The target was a sensor histidine kinase from Streptococcus, possibly represented here by a single domain. The site approached by the binder, a 126-residue nanobody, spanned helices, strands and nearby loops.

Target sequence: MSVSLTYLSDILLTVDSSLDLDSLSPVTQSTLSMVLRELANNVIKHSKADSCQIRLSRNRGIILEFEDDGCGFKEVTGQELQSIRERLSLVDGDLEILSQSHPTIIRVHLKEGGKA

Starting nanobody: QVQLQESGGGLVQAGGSLRLSCAASERISLNYVNGWFRQGPGKEREFAAAIIELIGLSYYADSVKGRFTISRDNDKNTVYLQMNSLKPDDTAVYYCAAVPINYVVHIRSLSDYAYWGQGTQVTVSS

Predicted structure:
Amino acid sequence: MSVSLTYLSDILLTVDSSLDLDSLSPVTQSTLSMVLRELANNVIKHSKADSCQIRLSRNRGIILEFEDDGCGFKEVTGQELQSIRERLSLVDGDLEILSQSHPTIIRVHLKEGGKA
Amino acid sequence: QVQLQESGGGLVQAGGSLRLSCAASERISLNYVNGWFRQGPGKEREFAAAIIELIGLSYYADSVKGRFTISRDNDKNTVYLQMNSLKPDDTAVYYCAAVPINYVVHIRSLSDYAYWGQGTQVTVSS
């Protein structure tokens, strides 16, 4: 029996979240959604991935990791994902490319706003 | 627990349009998947559409692609299904559904959804 969690276009999507997203501020929620939408679109458009994984957890703020098995970035210059970096600068968040390709792993850190 | 209530069903001529609404009893969490399923006369309940608001993507059954649009208005706690170019085969009771994303194994499977509305009848005549 095949366990398929969700398909993002023809790409298998796995979501692993330990967060209560209801407890996050509206700004944090909208930032997560924008970041995830942009990353998912990049995978659909460019990566030729067969699968991707979204990992959400709490560790001194919110940690989002986005991993895919696609072709990734040819060269990391610091200009990649600029729209995401610009959005993150508004909330004092940051983005790090943990692995450039095979797999591509991107980590985003967001500070937690008010309490739940 | 989330309580869901559909509205907007009715009788419409083939080629016409309807918009279904699914109101939630409390704020719909960003980590929920929202879906629409339908059950035609003498048929089993089947997937029609779903939206994963967290990533802003929507999914459709082949039979409704290009004609139906699922959307979500978080400020109004409402999920919509815009149905255009309706056909007699679209006649069904339409059900909205919801489930936290962590519990979804297969977004198209009705057994993965935890919360269900009571349904609203859509009848398309030729």

All structures were computed rather than measured, and every effect on binding was likewise a prediction from the modelled interface. Residues were numbered sequentially along each chain, without an antibody numbering scheme.

In the starting model, CDR1 residue S29 hydrogen-bonded to target D22, and N31 lay against target L21. In CDR2, L54 contacted target L21 and L36 and made a backbone hydrogen bond to target S33, while I55 met target L36 and L57 met target L8. CDR3 residue I101 rested on target V15. Each step was compared with the parent sequence, meaning the best design up to that point.

The first step set V104->F in CDR3 against the parent sequence, and predicted binding was a tie. Valine had no stable partner, whereas phenylalanine reached target L12, and binder L57 and Y59 gained contact with target L5. The added hydrophobic contact brought no evident benefit, and the mutation was dropped.

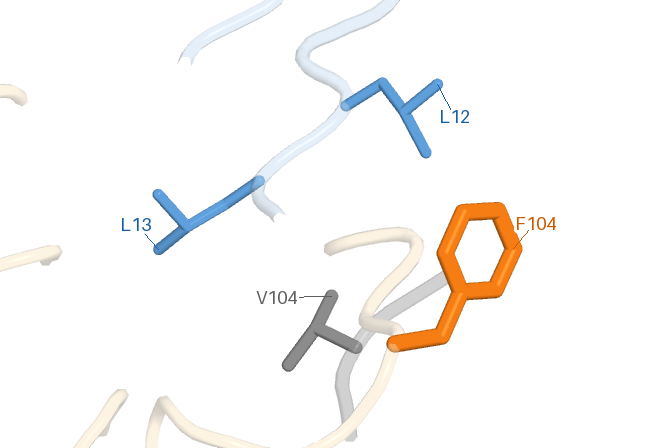
V104->F beside target L12 and L13, with the old binder overlaid on the new pose, the old side chain in gray, the new one in orange and target residues in blue. Throughout, dashed lines are the polar contacts of just the one model drawn; the text counts only contacts that most of the models share.

Under Y59->F in CDR2, the modelled interaction was essentially undisturbed. Tyrosine had only grazed target Y7, L8 and S9, and the ring without its hydroxyl settled against target I11. This appeared to be an exchange of peripheral contacts of similar value, and Y59 was retained.

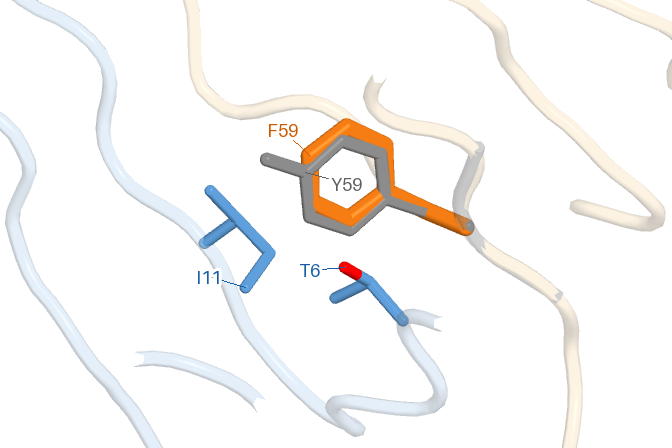
Y59->F near target T6 and I11, with the old binder overlaid on the new pose.

With E53->H in CDR2 and H106->R in CDR3, predicted binding improved, and both entered the parent sequence. Their own contacts did not explain the gain: position 53 still only brushed target S33, and position 106 still had no stable partner. The pose shifted, however, bringing binder L30 onto target L21 and binder L54 onto target L56. The added packing or the more positive charge may have helped, but neither mutation was tested alone.

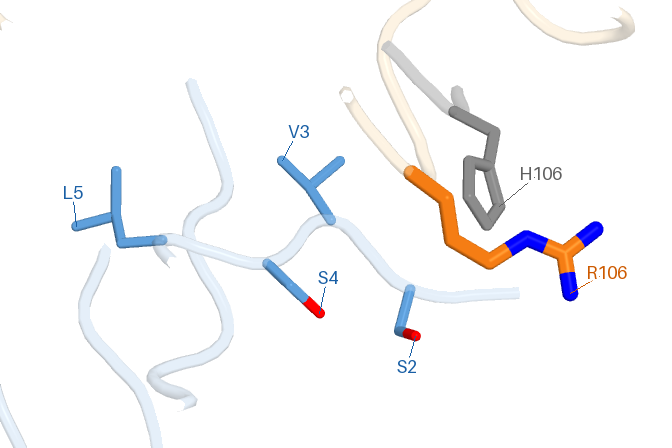
H106->R with target S2, V3, S4 and L5.

I107->V in CDR3 left predicted binding to the target about unchanged. The shorter side chain lost a marginal contact with target S4, while a shift in pose let binder Y59 lean on target S9 and binder R108 hydrogen-bond to it. The rearrangement gave no net advantage and was not kept.

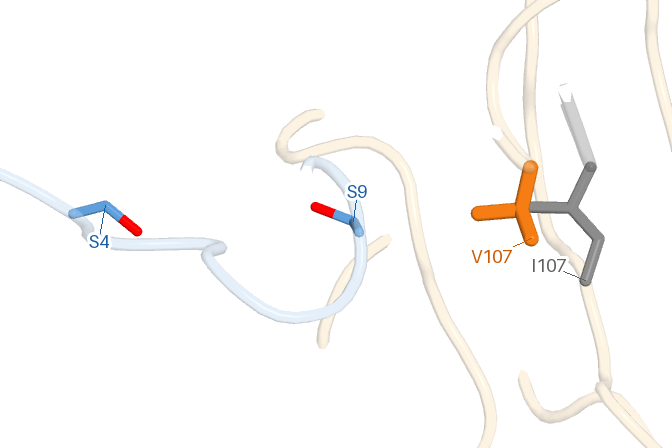
I107->V with target S4 and S9.

Computed binding after I55->L and G56->A in CDR2 was worse than that of the parent sequence. Leucine kept the contact with target L36 but traded target I54 for L8, and the new alanine methyl met target R37. As the pose moved, binder L54, N102 and V104 gained contacts with target V15, S4 and T6, respectively, but binder N31 left target L21 and binder L54 left target L56. The losses may have outweighed the gains, and both mutations were discarded.

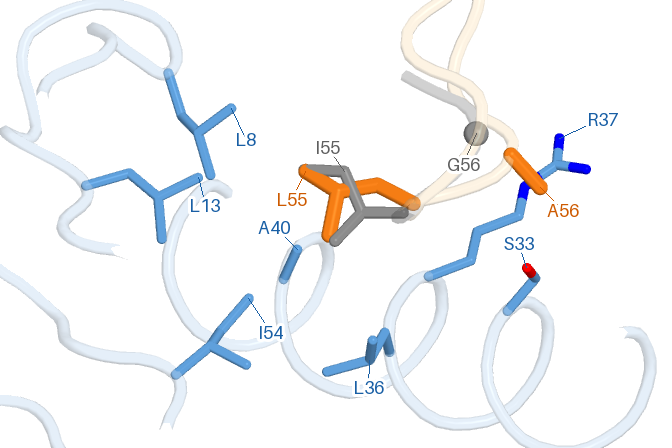
I55->L and G56->A among target L8, L36, R37 and I54.

Comparing L57->W and Y59->L in CDR2 plus V105->Q in CDR3 with the parent sequence gave a tie in predicted binding. Where L57 had skimmed the surface, tryptophan pressed against target L8, L13, A40 and I44. Leucine at 59 replaced glancing contacts with packing against target Y7 and L8, and the previously unengaged position 105 formed a main-chain hydrogen bond with target L5. The richer contacts did not account for the flat result, and the set was dropped.

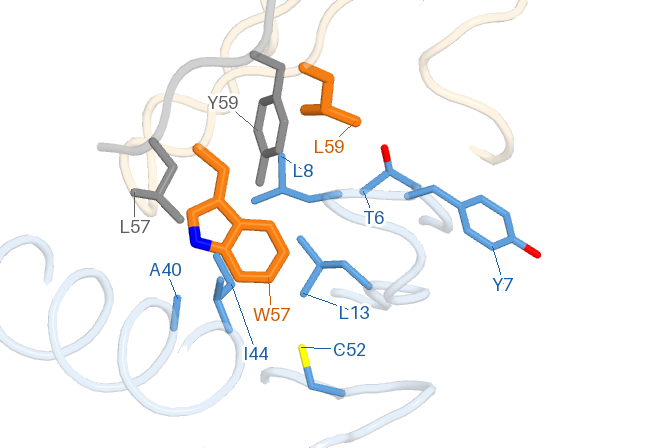
L57->W and Y59->L among target Y7, L8, L13, A40 and I44.

Following L57->F and Y59->I in CDR2 and N102->I in CDR3, the computed interaction was about as strong as before. All three positions went from marginal contact to packing: F57 against target L5, I11, L36, R37 and I54, I59 against target I11, and I102 against target S17. In the shifted pose, CDR1 gained hydrogen bonds to target D20, L21 and D22, while binder L54 lost target L56. An aromatic residue at 57 again came with no net gain, and the parent sequence stood.

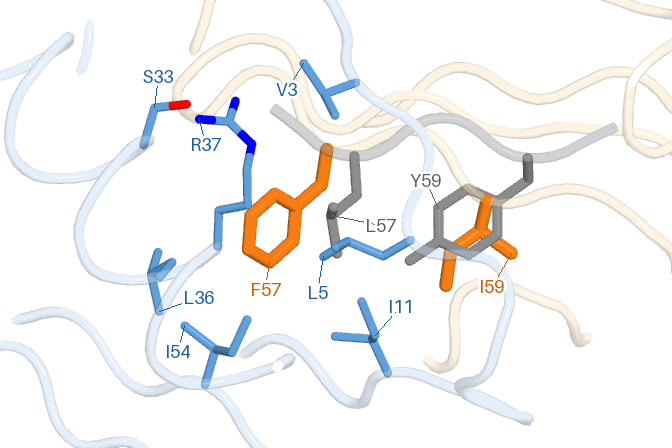
L57->F and Y59->I among target L5, I11, L36, R37 and I54.

With N31->L in CDR1, predicted binding improved, and the mutation was carried forward. Both residues lay against target L21, but leucine offered a nonpolar surface in place of an amide, probably a better match for that hydrophobic neighbour. Binder L30 also gained a backbone hydrogen bond to target D22, and binder L54 exchanged target L56 for V15.

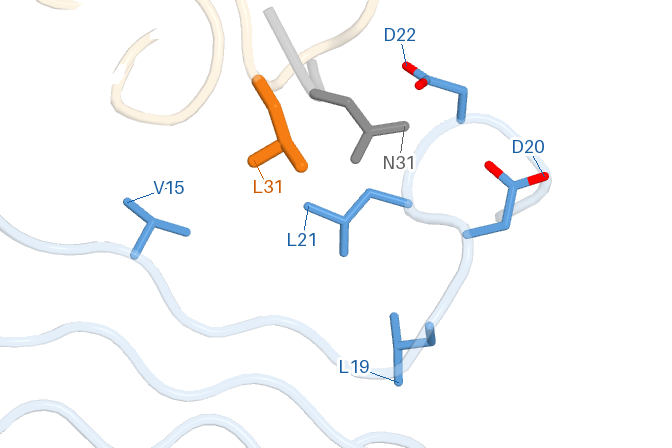
N31->L with target V15, L19, D20, L21 and D22.

I28->M in CDR1, L54->D in CDR2 and Y103->W in CDR3 greatly weakened predicted binding to the target and were rejected. The binder adopted a different pose. L54 had packed against target V15 and L36 and made a backbone hydrogen bond to target S33, whereas aspartate merely grazed that serine. Positions 28 and 103 had at most marginal contact before or after. Placing a charge against a hydrophobic patch was therefore the likeliest cause, although it was not isolated.

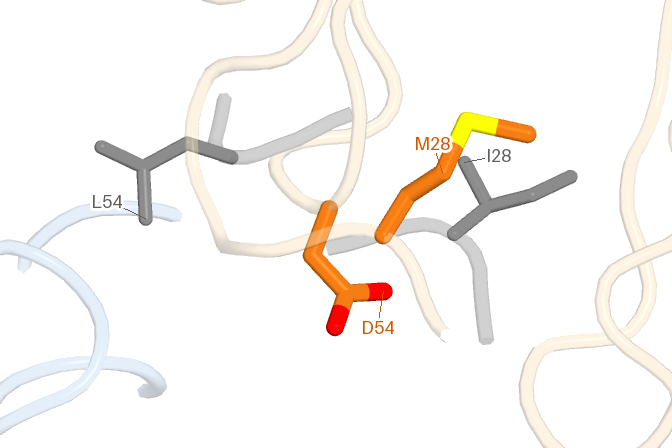
L54->D and I28->M, with the old binder overlaid on the new pose.

Predicted binding after H53->Y in CDR2 was worse than that of the parent sequence. Histidine had only brushed target S33, and tyrosine gained a backbone hydrogen bond to target R37. However, binder S29 lost its hydrogen bond to target D22, and binder L54 came away from target V15. The larger ring may have disturbed the fit elsewhere, and H53 was retained.

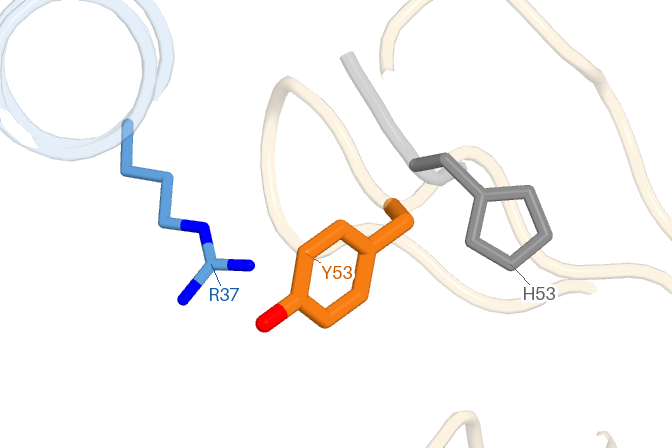
H53->Y with target R37.

When S29->T in CDR1, I55->F in CDR2 and V104->P in CDR3 were set against the parent sequence, the predicted advantage went to the variant, and all three were kept. I55 had rested on target L36 alone, but phenylalanine spread across target L8, L13, L36, A40 and I54 and made a backbone hydrogen bond to target R37. Proline brought the unengaged position 104 onto target L12, while threonine gave up the hydrogen bond to target D22. The pose shifted, and binder L30, L31 and L54 gained packing with target D22, V15 and L21, respectively. Filling a hydrophobic hollow between the helices and strands with F55 was a plausible explanation, though the contributions could not be separated.

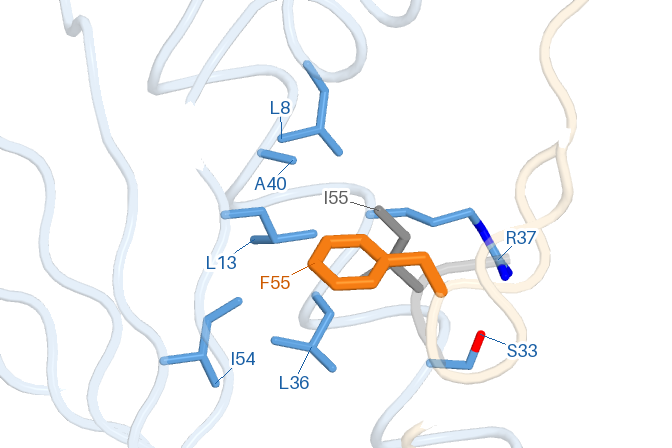
I55->F among target L8, L13, L36, R37, A40 and I54.

Under V105->I in CDR3, the modelled interaction was largely undisturbed. Both residues made the same main-chain hydrogen bond with the strand residue L13 of the target. Such a bond does not involve the side chain, which probably explained why an extra methyl group mattered little. V105 stayed.

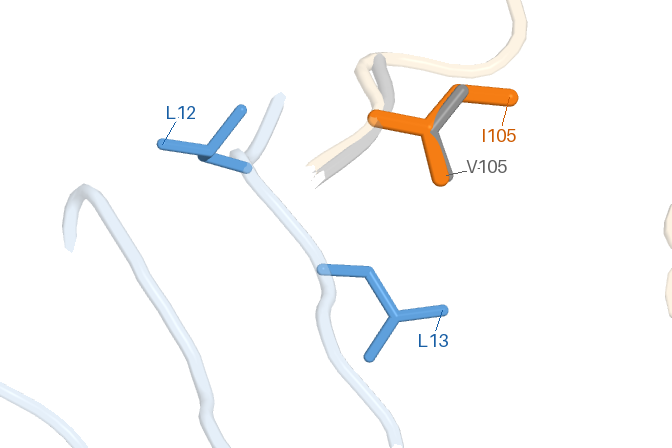
V105->I with target L12 and L13.

With I101->L in CDR3, predicted binding improved, and the variant became the parent sequence. Leucine preserved both the packing and the main-chain hydrogen bond with target V15 and also reached target L13. Because the two side chains are isomers, the gain suggested a better fit of shape, with the branch point moved farther from the backbone.

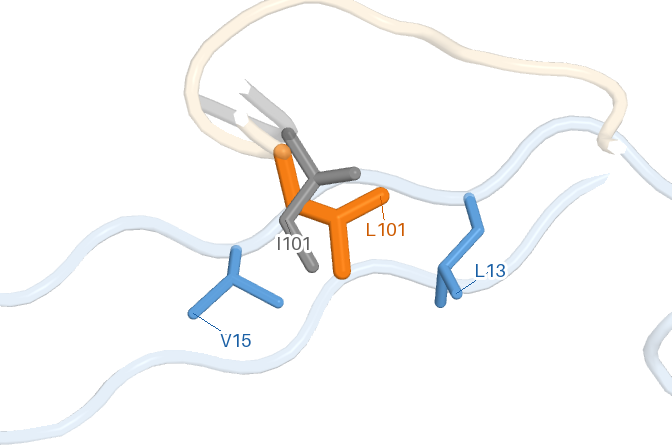
I101->L with target L13 and V15.

R27->S in CDR1, L57->I in CDR2 and R106->Y in CDR3 weakened computed binding to the target and were not kept. Position 27 had no stable contact in either form, and position 57 kept target R37 while adding target L5. By this stage, R106 lay along target I11 and L12, hydrogen-bonded to the backbone of target D10 and formed a salt bridge with target D50. Tyrosine packed in the same area but made neither polar interaction, which was the most likely source of the decline.

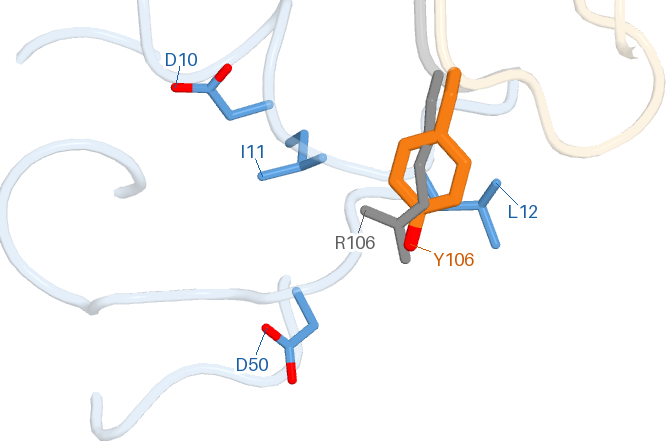
R106->Y with target D10, I11, L12 and D50.

Predicted binding after T29->K in CDR1, H53->T in CDR2 and I107->H in CDR3 was far worse than that of the parent sequence, and the set was rejected. Position 29, which had by then settled against target D22, remained there, and position 107 stayed on target S9. Threonine at 53 grazed target S33, where histidine had no stable contact. These small differences did not explain so large a loss.

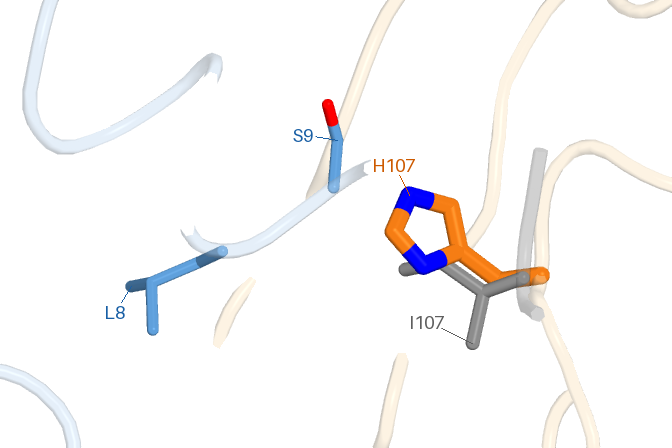
I107->H with target L8 and S9.

The best design overall carried S29->T, N31->L, E53->H, I55->F, I101->L, V104->P and H106->R. It was predicted to bind far better than the starting nanobody, and its interface was modelled with confidence.

Final sequence: QVQLQESGGGLVQAGGSLRLSCAASERITLLYVNGWFRQGPGKEREFAAAIIHLFGLSYYADSVKGRFTISRDNDKNTVYLQMNSLKPDDTAVYYCAAVPLNYPVRIRSLSDYAYWGQGTQVTVSS

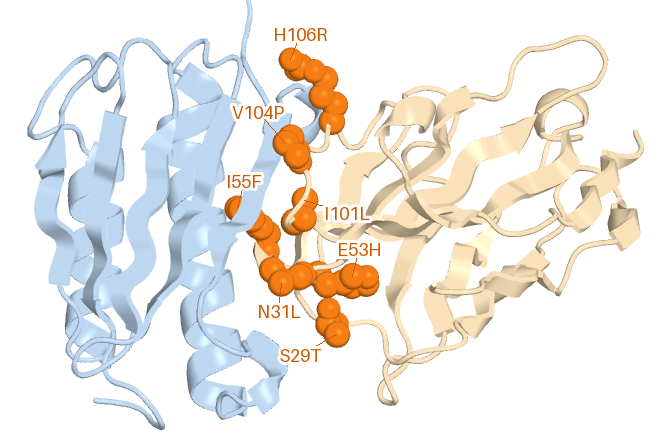
The whole final complex, with the target in pale blue, the binder in pale orange and side chains that differ from the start as orange spheres.

Overall, the predictions favored a hydrophobic core with polar contacts around it. In the core, binder L30 and L31 covered target L21, binder L54 spanned target V15, L21 and L36, and the aromatic ring of binder F55 sat among target L8, L36, A40 and I54. Single mutations supported leucine over asparagine at 31 and over isoleucine at 101. CDR3 followed a target strand, with P104 on target L12 and main-chain hydrogen bonds from L101 and V105 to target V15 and L13. At the edge, arginines suited the acidic surface, with binder R106 pairing with target D50 and binder R108 with target D10.

The predictions disfavored tyrosine at binder position 53. They also disfavored combinations that put aspartate at 54, removed the arginine at 106, paired L55 with A56, or joined K29, T53 and H107, although no single mutation in those sets was proven responsible. Variants that added contacts at 57 and 59 brought no predicted gain, suggesting that matching shape and chemistry in the core mattered more than enlarging the interface.